Q: The target is a DUF2285 domain-containing protein from Alphaproteobacteria.

Target sequence: MANSPISDLAPDGPDLTAYDRDQMSTYLRLIDAADDGADWREAVEIIFGVDPNADLERARATYDSHLARARWISARGYQSLVWPKA

Starting minibinder: SRMAYGFAEFVIIQEAKEFSKKKGVDPEEFKKVVEEHFDELVKEFIEELKNHPGEDMFDALFSAFEKVKERN

The predicted pose of the binder on its target:
């Protein structure tokens, strides 16, 4: 595998985790695929190796949670253009 | 894309301290490149991540940082 194993659900906490750091390329590819209008079924299969036809609800949850995480990280970039002072 | 740019911006800023520590980069040197050449650094970082899938994130950022330094 190109990256660490994919979890069914991305983290949803307020801080970047080790999992997030391992999946940065995955997140970036999800953002680009979504922005290009790619079908979520194709994206989840290509990026995560998950067959959406085998378990549609699980595949959708994996896709949705990781895309939401990637977008949350992106939105924080718009808000966090100032150097942290620590 | 704009979302990809924002993603990279946040990662660079949020992880700057740990990046500098792990790659042995002077934090003030990295901060100066971020302050003076941020747009270029963001674009190079995105390109590294796209062109080298599975590359460690800090290795990708280090490659981008070195390229920006060489040009400036």
């Amino acid at each position: 595998m190109a990256n660490s194993p994919i979890s069914d659900l991305a983290p949803d906490g307020p801080d970047l985790t080790a999992y997030d750091r391992d999946q940065m390329s995955t997140y970036l590819r999800l953002i680009d695929a979504a922005d290009d209008g790619a079908d979520w079924r194709e994206a989840v299969e290509i990026i995560f190796g998950v067959d959406p036809n085998a378990d549609l609800e699980r595949a959708r949850a994996t896709y949705d949670s990781h895309l939401a995480r990637a977008r949350w990280i992106s939105a924080r970039g718009y808000q966090s253009l100032v150097w942290p002072k620590a | 894309s704009r979302m990809a740019y924002g993603f990279a911006e946040f990662v660079i800023i949020q992880e700057a301290k740990e990046f500098s520590k792990k790659k042995g980069v002077d934090p003030e040197e990295f901060k100066k490149v971020v302050e003076e050449h941020f747009d270029e650094l963001v674009k190079e970082f995105i390109e590294e991540l796209k062109n080298h899938p599975g590359e460690d994130m800090f290795d990708a950022l280090f490659s981008a940082f070195e390229k920006v330094k060489e040009r400036n």

A: Every structure and change in binding here is computed, not measured.

Q: The first round mutates the binder with R2->E, K31->Q and E35->K. Is this variant predicted to be a poorer binder than the start?

A: Yes, a poorer one. Binder R2 originally rests against target Y78, while binder K31 and, marginally, E35 meet target W83. The variant cannot be placed reliably, so its contacts are unknown, and no single mutation takes the blame. The start remains the incumbent, the best design so far.

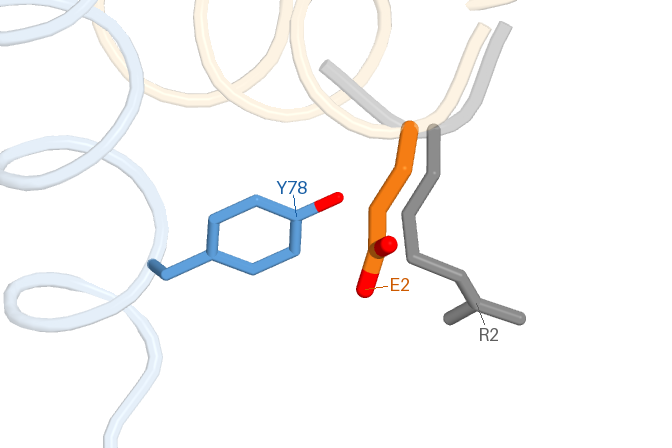
R2->E beside target Y78, with the old side chain gray, the new one orange and target residues blue. Dashes in these pictures mark polar contacts in a single prediction; some don't hold up in repeat predictions, and the text doesn't count them.

Q: Does the K50->M variant bind less or more avidly than the incumbent?

A: About equally, by prediction, so it is not kept. On binder helix 2, lysine forms a salt bridge with target D32. Methionine instead lies against target L28 and R29, with a backbone hydrogen bond to R29, which may offset the lost charge pair.

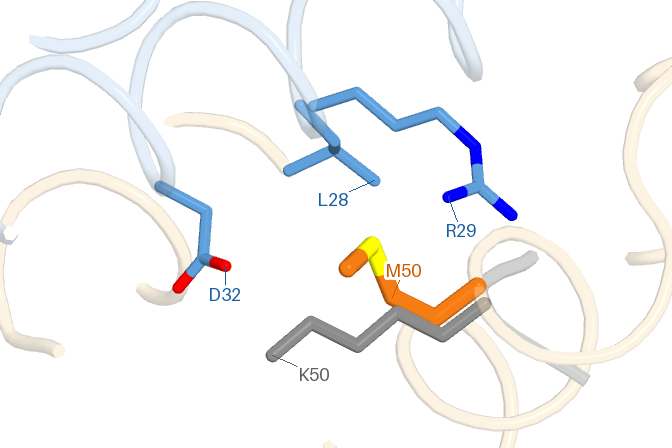
K50->M with target L28, R29 and D32.

Q: How does F10->L rank against the incumbent?

A: Far below it in predicted binding. On binder helix 1, F10 sits among target L16, I73, R76 and G77, whereas the leucine variant has no dependable pose. The smaller side chain probably cannot fill the space the flat ring occupies. F10 stays.

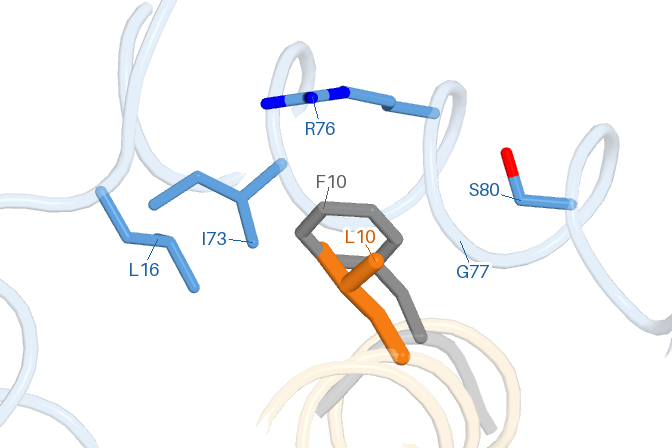
F10->L among target L16, I73, R76 and G77.

Q: After I13->E, A16->G and D26->S, does binding go down?

A: Yes, predicted binding drops, and all three are discarded. Binder I13 and A16, on helix 1, both lean on target W83, while loop residue D26 has no lasting contact. The variant's placement is uncertain. A charge beside the tryptophan or a helix-loosening glycine could hurt, but this round cannot separate them.

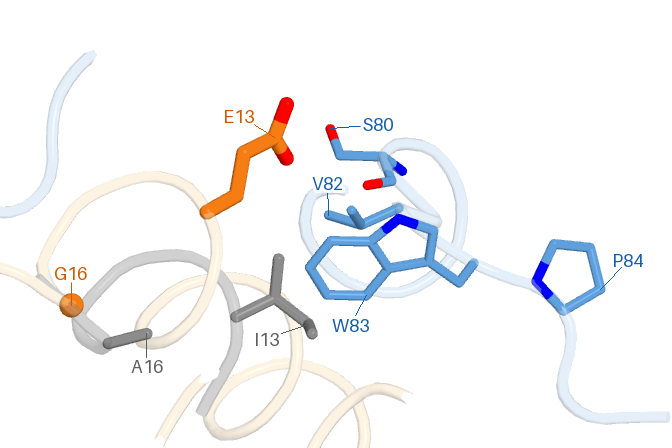
I13->E and A16->G near target S80, V82, W83 and P84.

Q: Is the E15->Q variant a poorer binder than the incumbent?

A: Yes, it is predicted to be poorer, so E15 stays. This helix 1 glutamate touches target L16 and forms a salt bridge with target R21. Glutamine yields no trustworthy pose despite its similar size, which suggests that the negative charge matters.

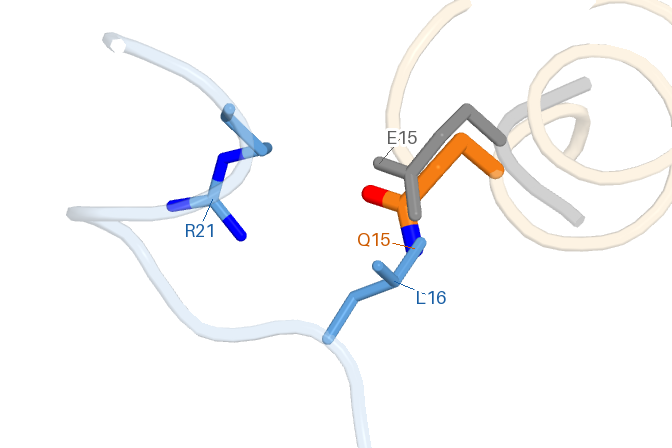
E15->Q with target L16 and R21.

Q: Does E9->A make the binder hold the target less or more avidly?

A: More avidly, in the model, and it becomes the incumbent. On helix 1, glutamate presses against target L81, which alanine only grazes. Binder L49 also gains a backbone hydrogen bond to target S25, while binder F10 loses contact with target G77. Removing a charge from beside a greasy leucine may be the benefit.

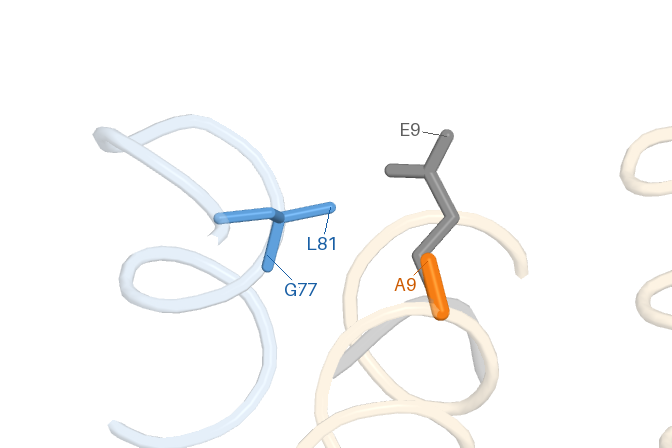
E9->A near target G77 and L81.

Q: Where does F58->Y rank against that incumbent?

A: Above it in predicted binding, so Y58 is carried forward with A9. Both rings reach from binder helix 3 to lie against target R21. A hydroxyl may suit that polar neighborhood, but the contacts do not explain the gain.

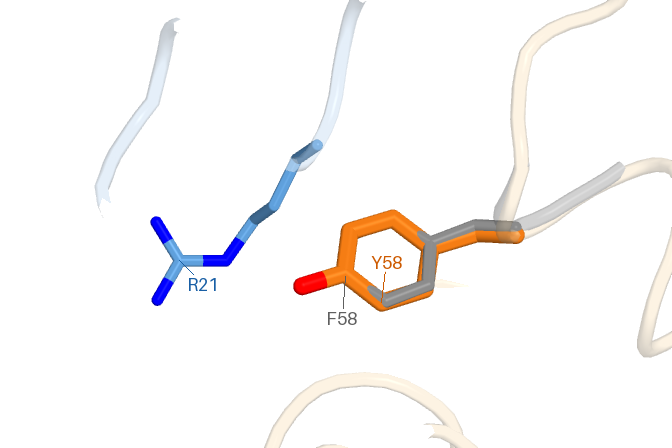
F58->Y beside target R21.

Q: Does binding fall after K17->E?

A: Yes, it is expected to fall, and K17 is retained. This helix 1 lysine brushes target P84, K85 and A86, but glutamate makes no stable contact. Binder M3 and F10 pick up packing with target S74 and G77, yet losing touch with the target's tail seems to matter more.

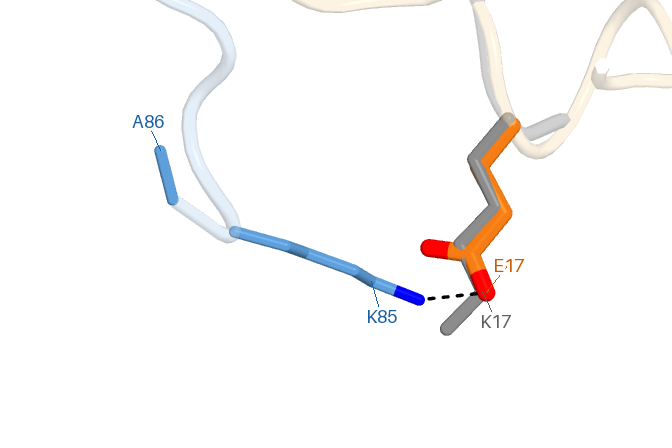
K17->E near target K85 and A86.

Q: Does A60->Q make a poorer binder?

A: No, an equivalent one by prediction, and the incumbent stands. Alanine on binder helix 3 has no regular partner on the target, and glutamine only skims target S25, apparently too lightly to matter.

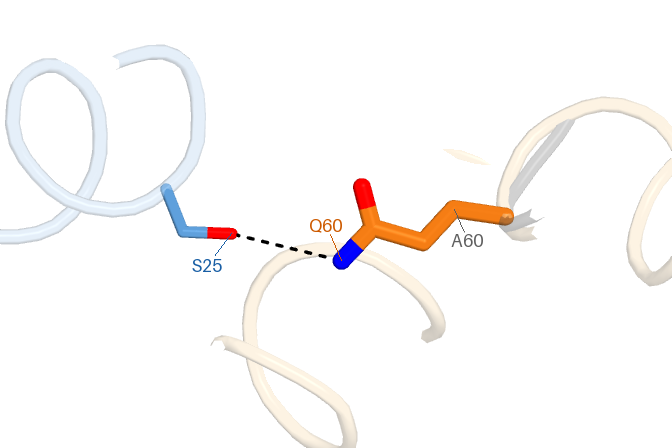
A60->Q near target S25.

Q: With M3->E, I13->S and K50->R together, is binding less or more avid?

A: About equally avid, as computed, so the set is not adopted. On helix 1, binder M3 packs against target I31 and R71. Glutamate keeps its backbone hydrogen bond to target S74 and forms a salt bridge with R71, but sits near the like charge of target D35. Binder S13 gives up isoleucine's contacts with target L81 and W83 and just reaches S80, and binder F30 and K31 lose W83 too. Binder R50 keeps the bridge to target D32 and adds L28. Gains and losses may cancel.

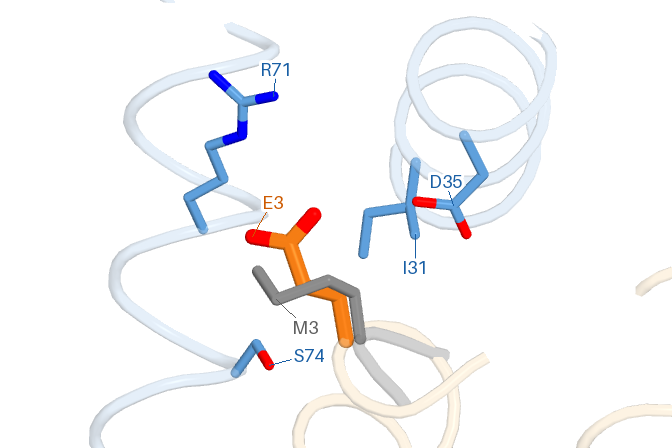
M3->E among target I31, D35, R71 and S74.

Q: How does the combination of S1->F, K17->L and K31->W rank?

A: Far below the incumbent in modelled binding, and it is dropped. Binder position 1 still hydrogen-bonds to target D35, through the backbone, but the new L17 and W31 lose the lysines' contacts with the target's tail. Binder A16, F30 and V34 also come away from target W83. New contacts with target G77, Y78 and L81 apparently cannot compensate, though no mutation is individually implicated.

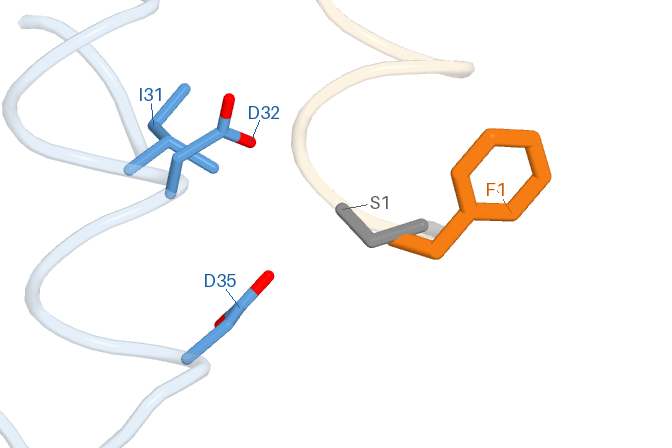
S1->F near target I31, D32 and D35.

Q: After I46->V, does binding go down?

A: No, it stays about level in the prediction, and I46 remains. Either side chain on binder helix 2 only grazes target L28, so a methyl group probably matters little. Added packing of binder M3 on target S74 and binder K17 on target A86 brings no clear advantage.

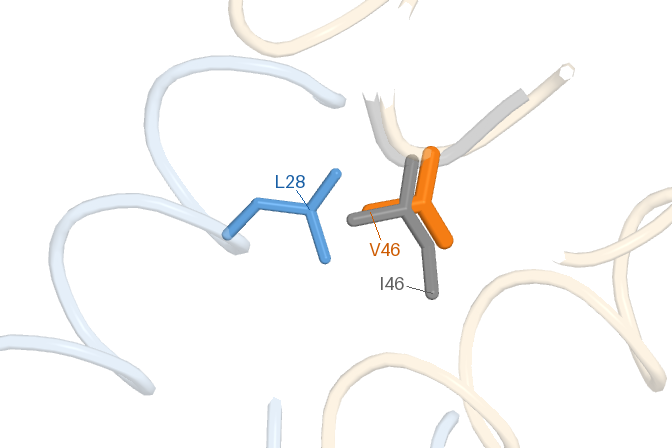
I46->V beside target L28.

Q: Is the K50->E variant a poorer binder than the incumbent?

A: Yes, poorer by prediction, and it is set aside. The salt bridge with target D32 gives way to two negative charges close together. Since neutral methionine is tolerated here, repulsion with no compensating packing is a likelier cause than the missing bridge alone.

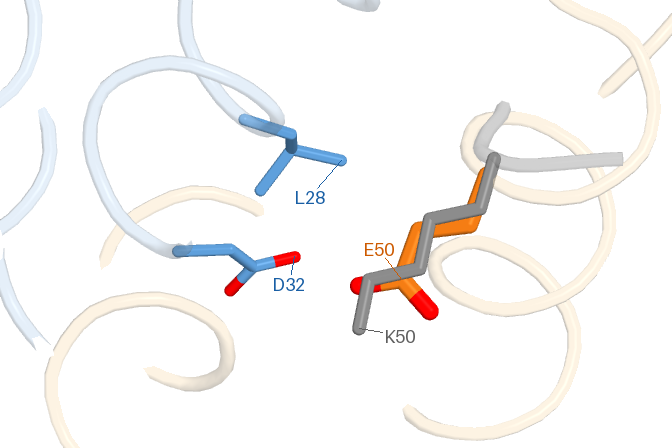
K50->E with target L28 and D32.

Q: Do Y5->W, I13->M and L49->F give less or more avid binding?

A: Much less avid, in the model, so none is kept. Binder position 5 skims target Y78 either way. Binder M13 holds target W83 but loses L81, and binder F49 still meets target M24 and L28 but trades the backbone hydrogen bond to S25 for packing. Binder A16, F30 and K31 all lose W83. Bulkier side chains may shift the binder, but their separate effects are unknown.

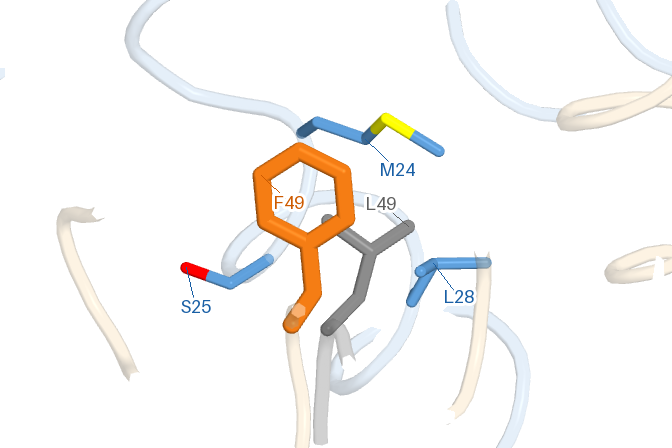
L49->F with target M24, S25 and L28.

Q: Where does a variant with M3->Q, A16->F and K50->R rank?

A: Above the incumbent in predicted binding, so all three join A9 and Y58. Binder Q3 keeps the backbone hydrogen bond to target S74 without methionine's packing. Binder F16 extends from target W83 to P84, and binder R50 adds target L28 to the D32 salt bridge. Binder K17 gains a hydrogen bond to the backbone of target K85, while binder F7 and F30 lose target A70 and W83, respectively. Fuller coverage of the tail is a plausible reason, but the credit belongs to the set.

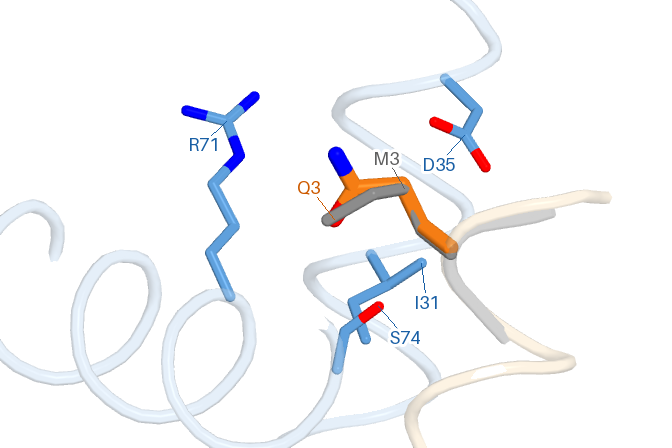
M3->Q among target I31, D35, R71 and S74.

Q: Does binding drop with I13->E alone?

A: Yes, predicted binding drops sharply, and I13 stays. Isoleucine lies against target L81 and W83. Glutamate still touches W83 and hydrogen-bonds to target S80, but loses L81, while binder F16 and K17 lose their links to target P84 and the K85 backbone. A hydrogen bond probably cannot repay placing a charge in this hydrophobic patch.

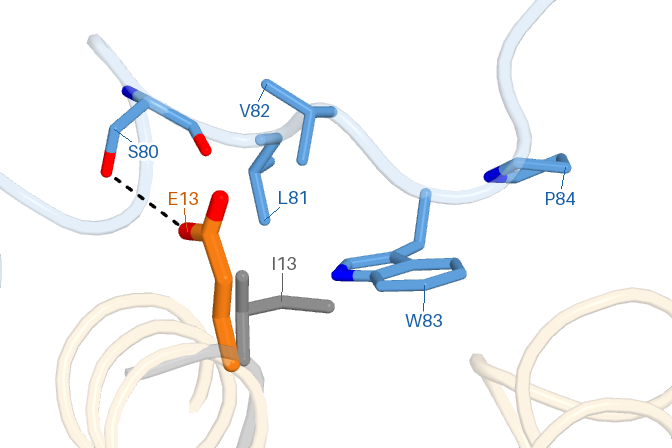
I13->E with target S80, L81, W83 and P84.

Q: Is the P53->Y variant a poorer binder?

A: Yes, far poorer as computed, so proline is retained. In a binder loop, P53 touches target M1, whereas tyrosine lies against target S25 and R29. Binder Q14 swaps target L16 for a hydrogen bond to the S80 backbone, and binder E15 loses its packing on target R21. Proline's rigidity or compactness may help seat the binder.

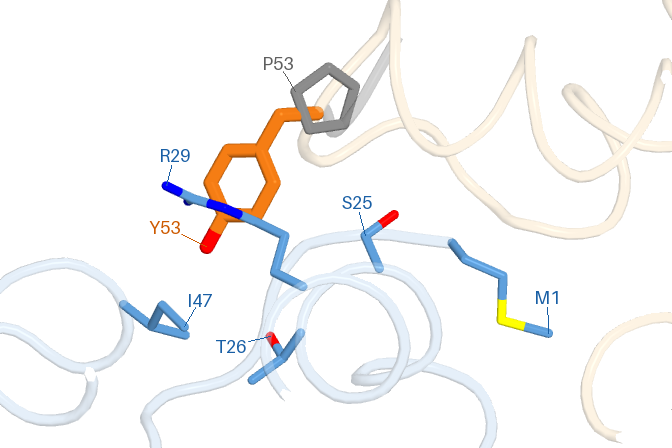
P53->Y near target M1, S25 and R29.

Q: Does the Y58->W variant bind less or more avidly?

A: Far less avidly, by prediction, and Y58 stays. In this incumbent tyrosine only brushes target R21. Tryptophan packs against it more fully, but binder Q14 loses target L16. The larger ring may disturb the fit, though these contacts hardly explain so large a loss.

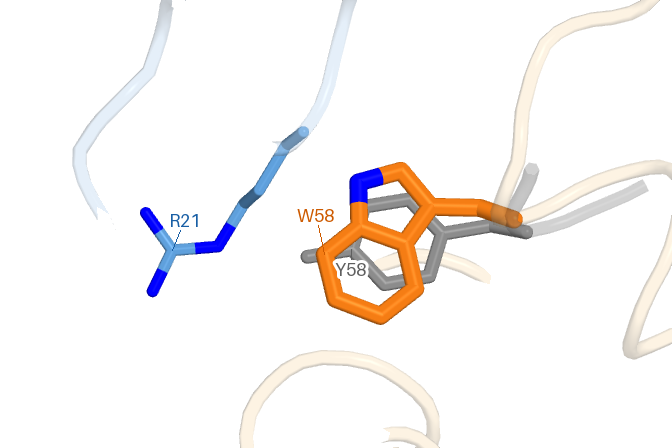
Y58->W beside target R21.

Q: Which design comes out best overall?

A: The one carrying M3->Q, E9->A, A16->F, K50->R and F58->Y. It is predicted to bind far better than the start, with a confidently modelled interface.

Its sequence: SRQAYGFAAFVIIQEFKEFSKKKGVDPEEFKKVVEEHFDELVKEFIEELRNHPGEDMYDALFSAFEKVKERN

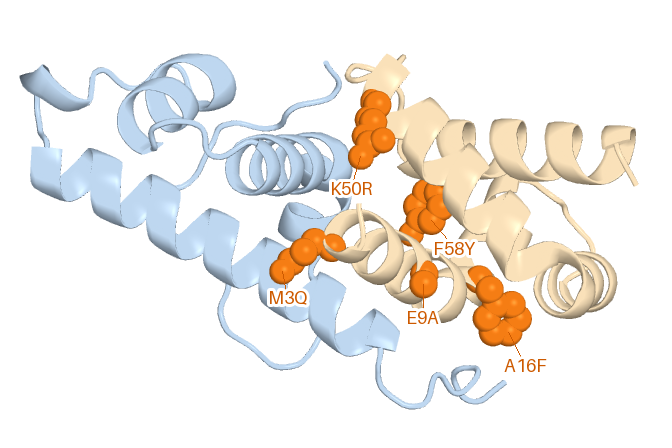
The final complex, with the target pale blue, the binder pale orange and side chains that differ from the start as orange spheres.

Q: What does this target want from a binder?

A: The predictions favor a hydrophobic face on helix 1. Binder F7, never varied, lies against target M24, Y27, I31 and I73, and binder F10 meets target L16, I73 and R76, where leucine is a poor substitute. Binder I13 and F16 cover target L81, W83 and P84, supported by binder K31 and V34, although F16 is assessed only alongside other mutations. At binder position 9, small alanine is preferred to glutamate.

Around that face, they favor binder E15 opposite target R21, binder K17 beside the target's tail, and a positive side chain at binder position 50 facing target D32, with methionine tolerated there. Binder position 53 prefers proline to tyrosine, and position 58 prefers tyrosine to phenylalanine and especially tryptophan. They disfavor glutamate at binder positions 13, 17 and 50, and extra bulk that gains a local contact while loosening others.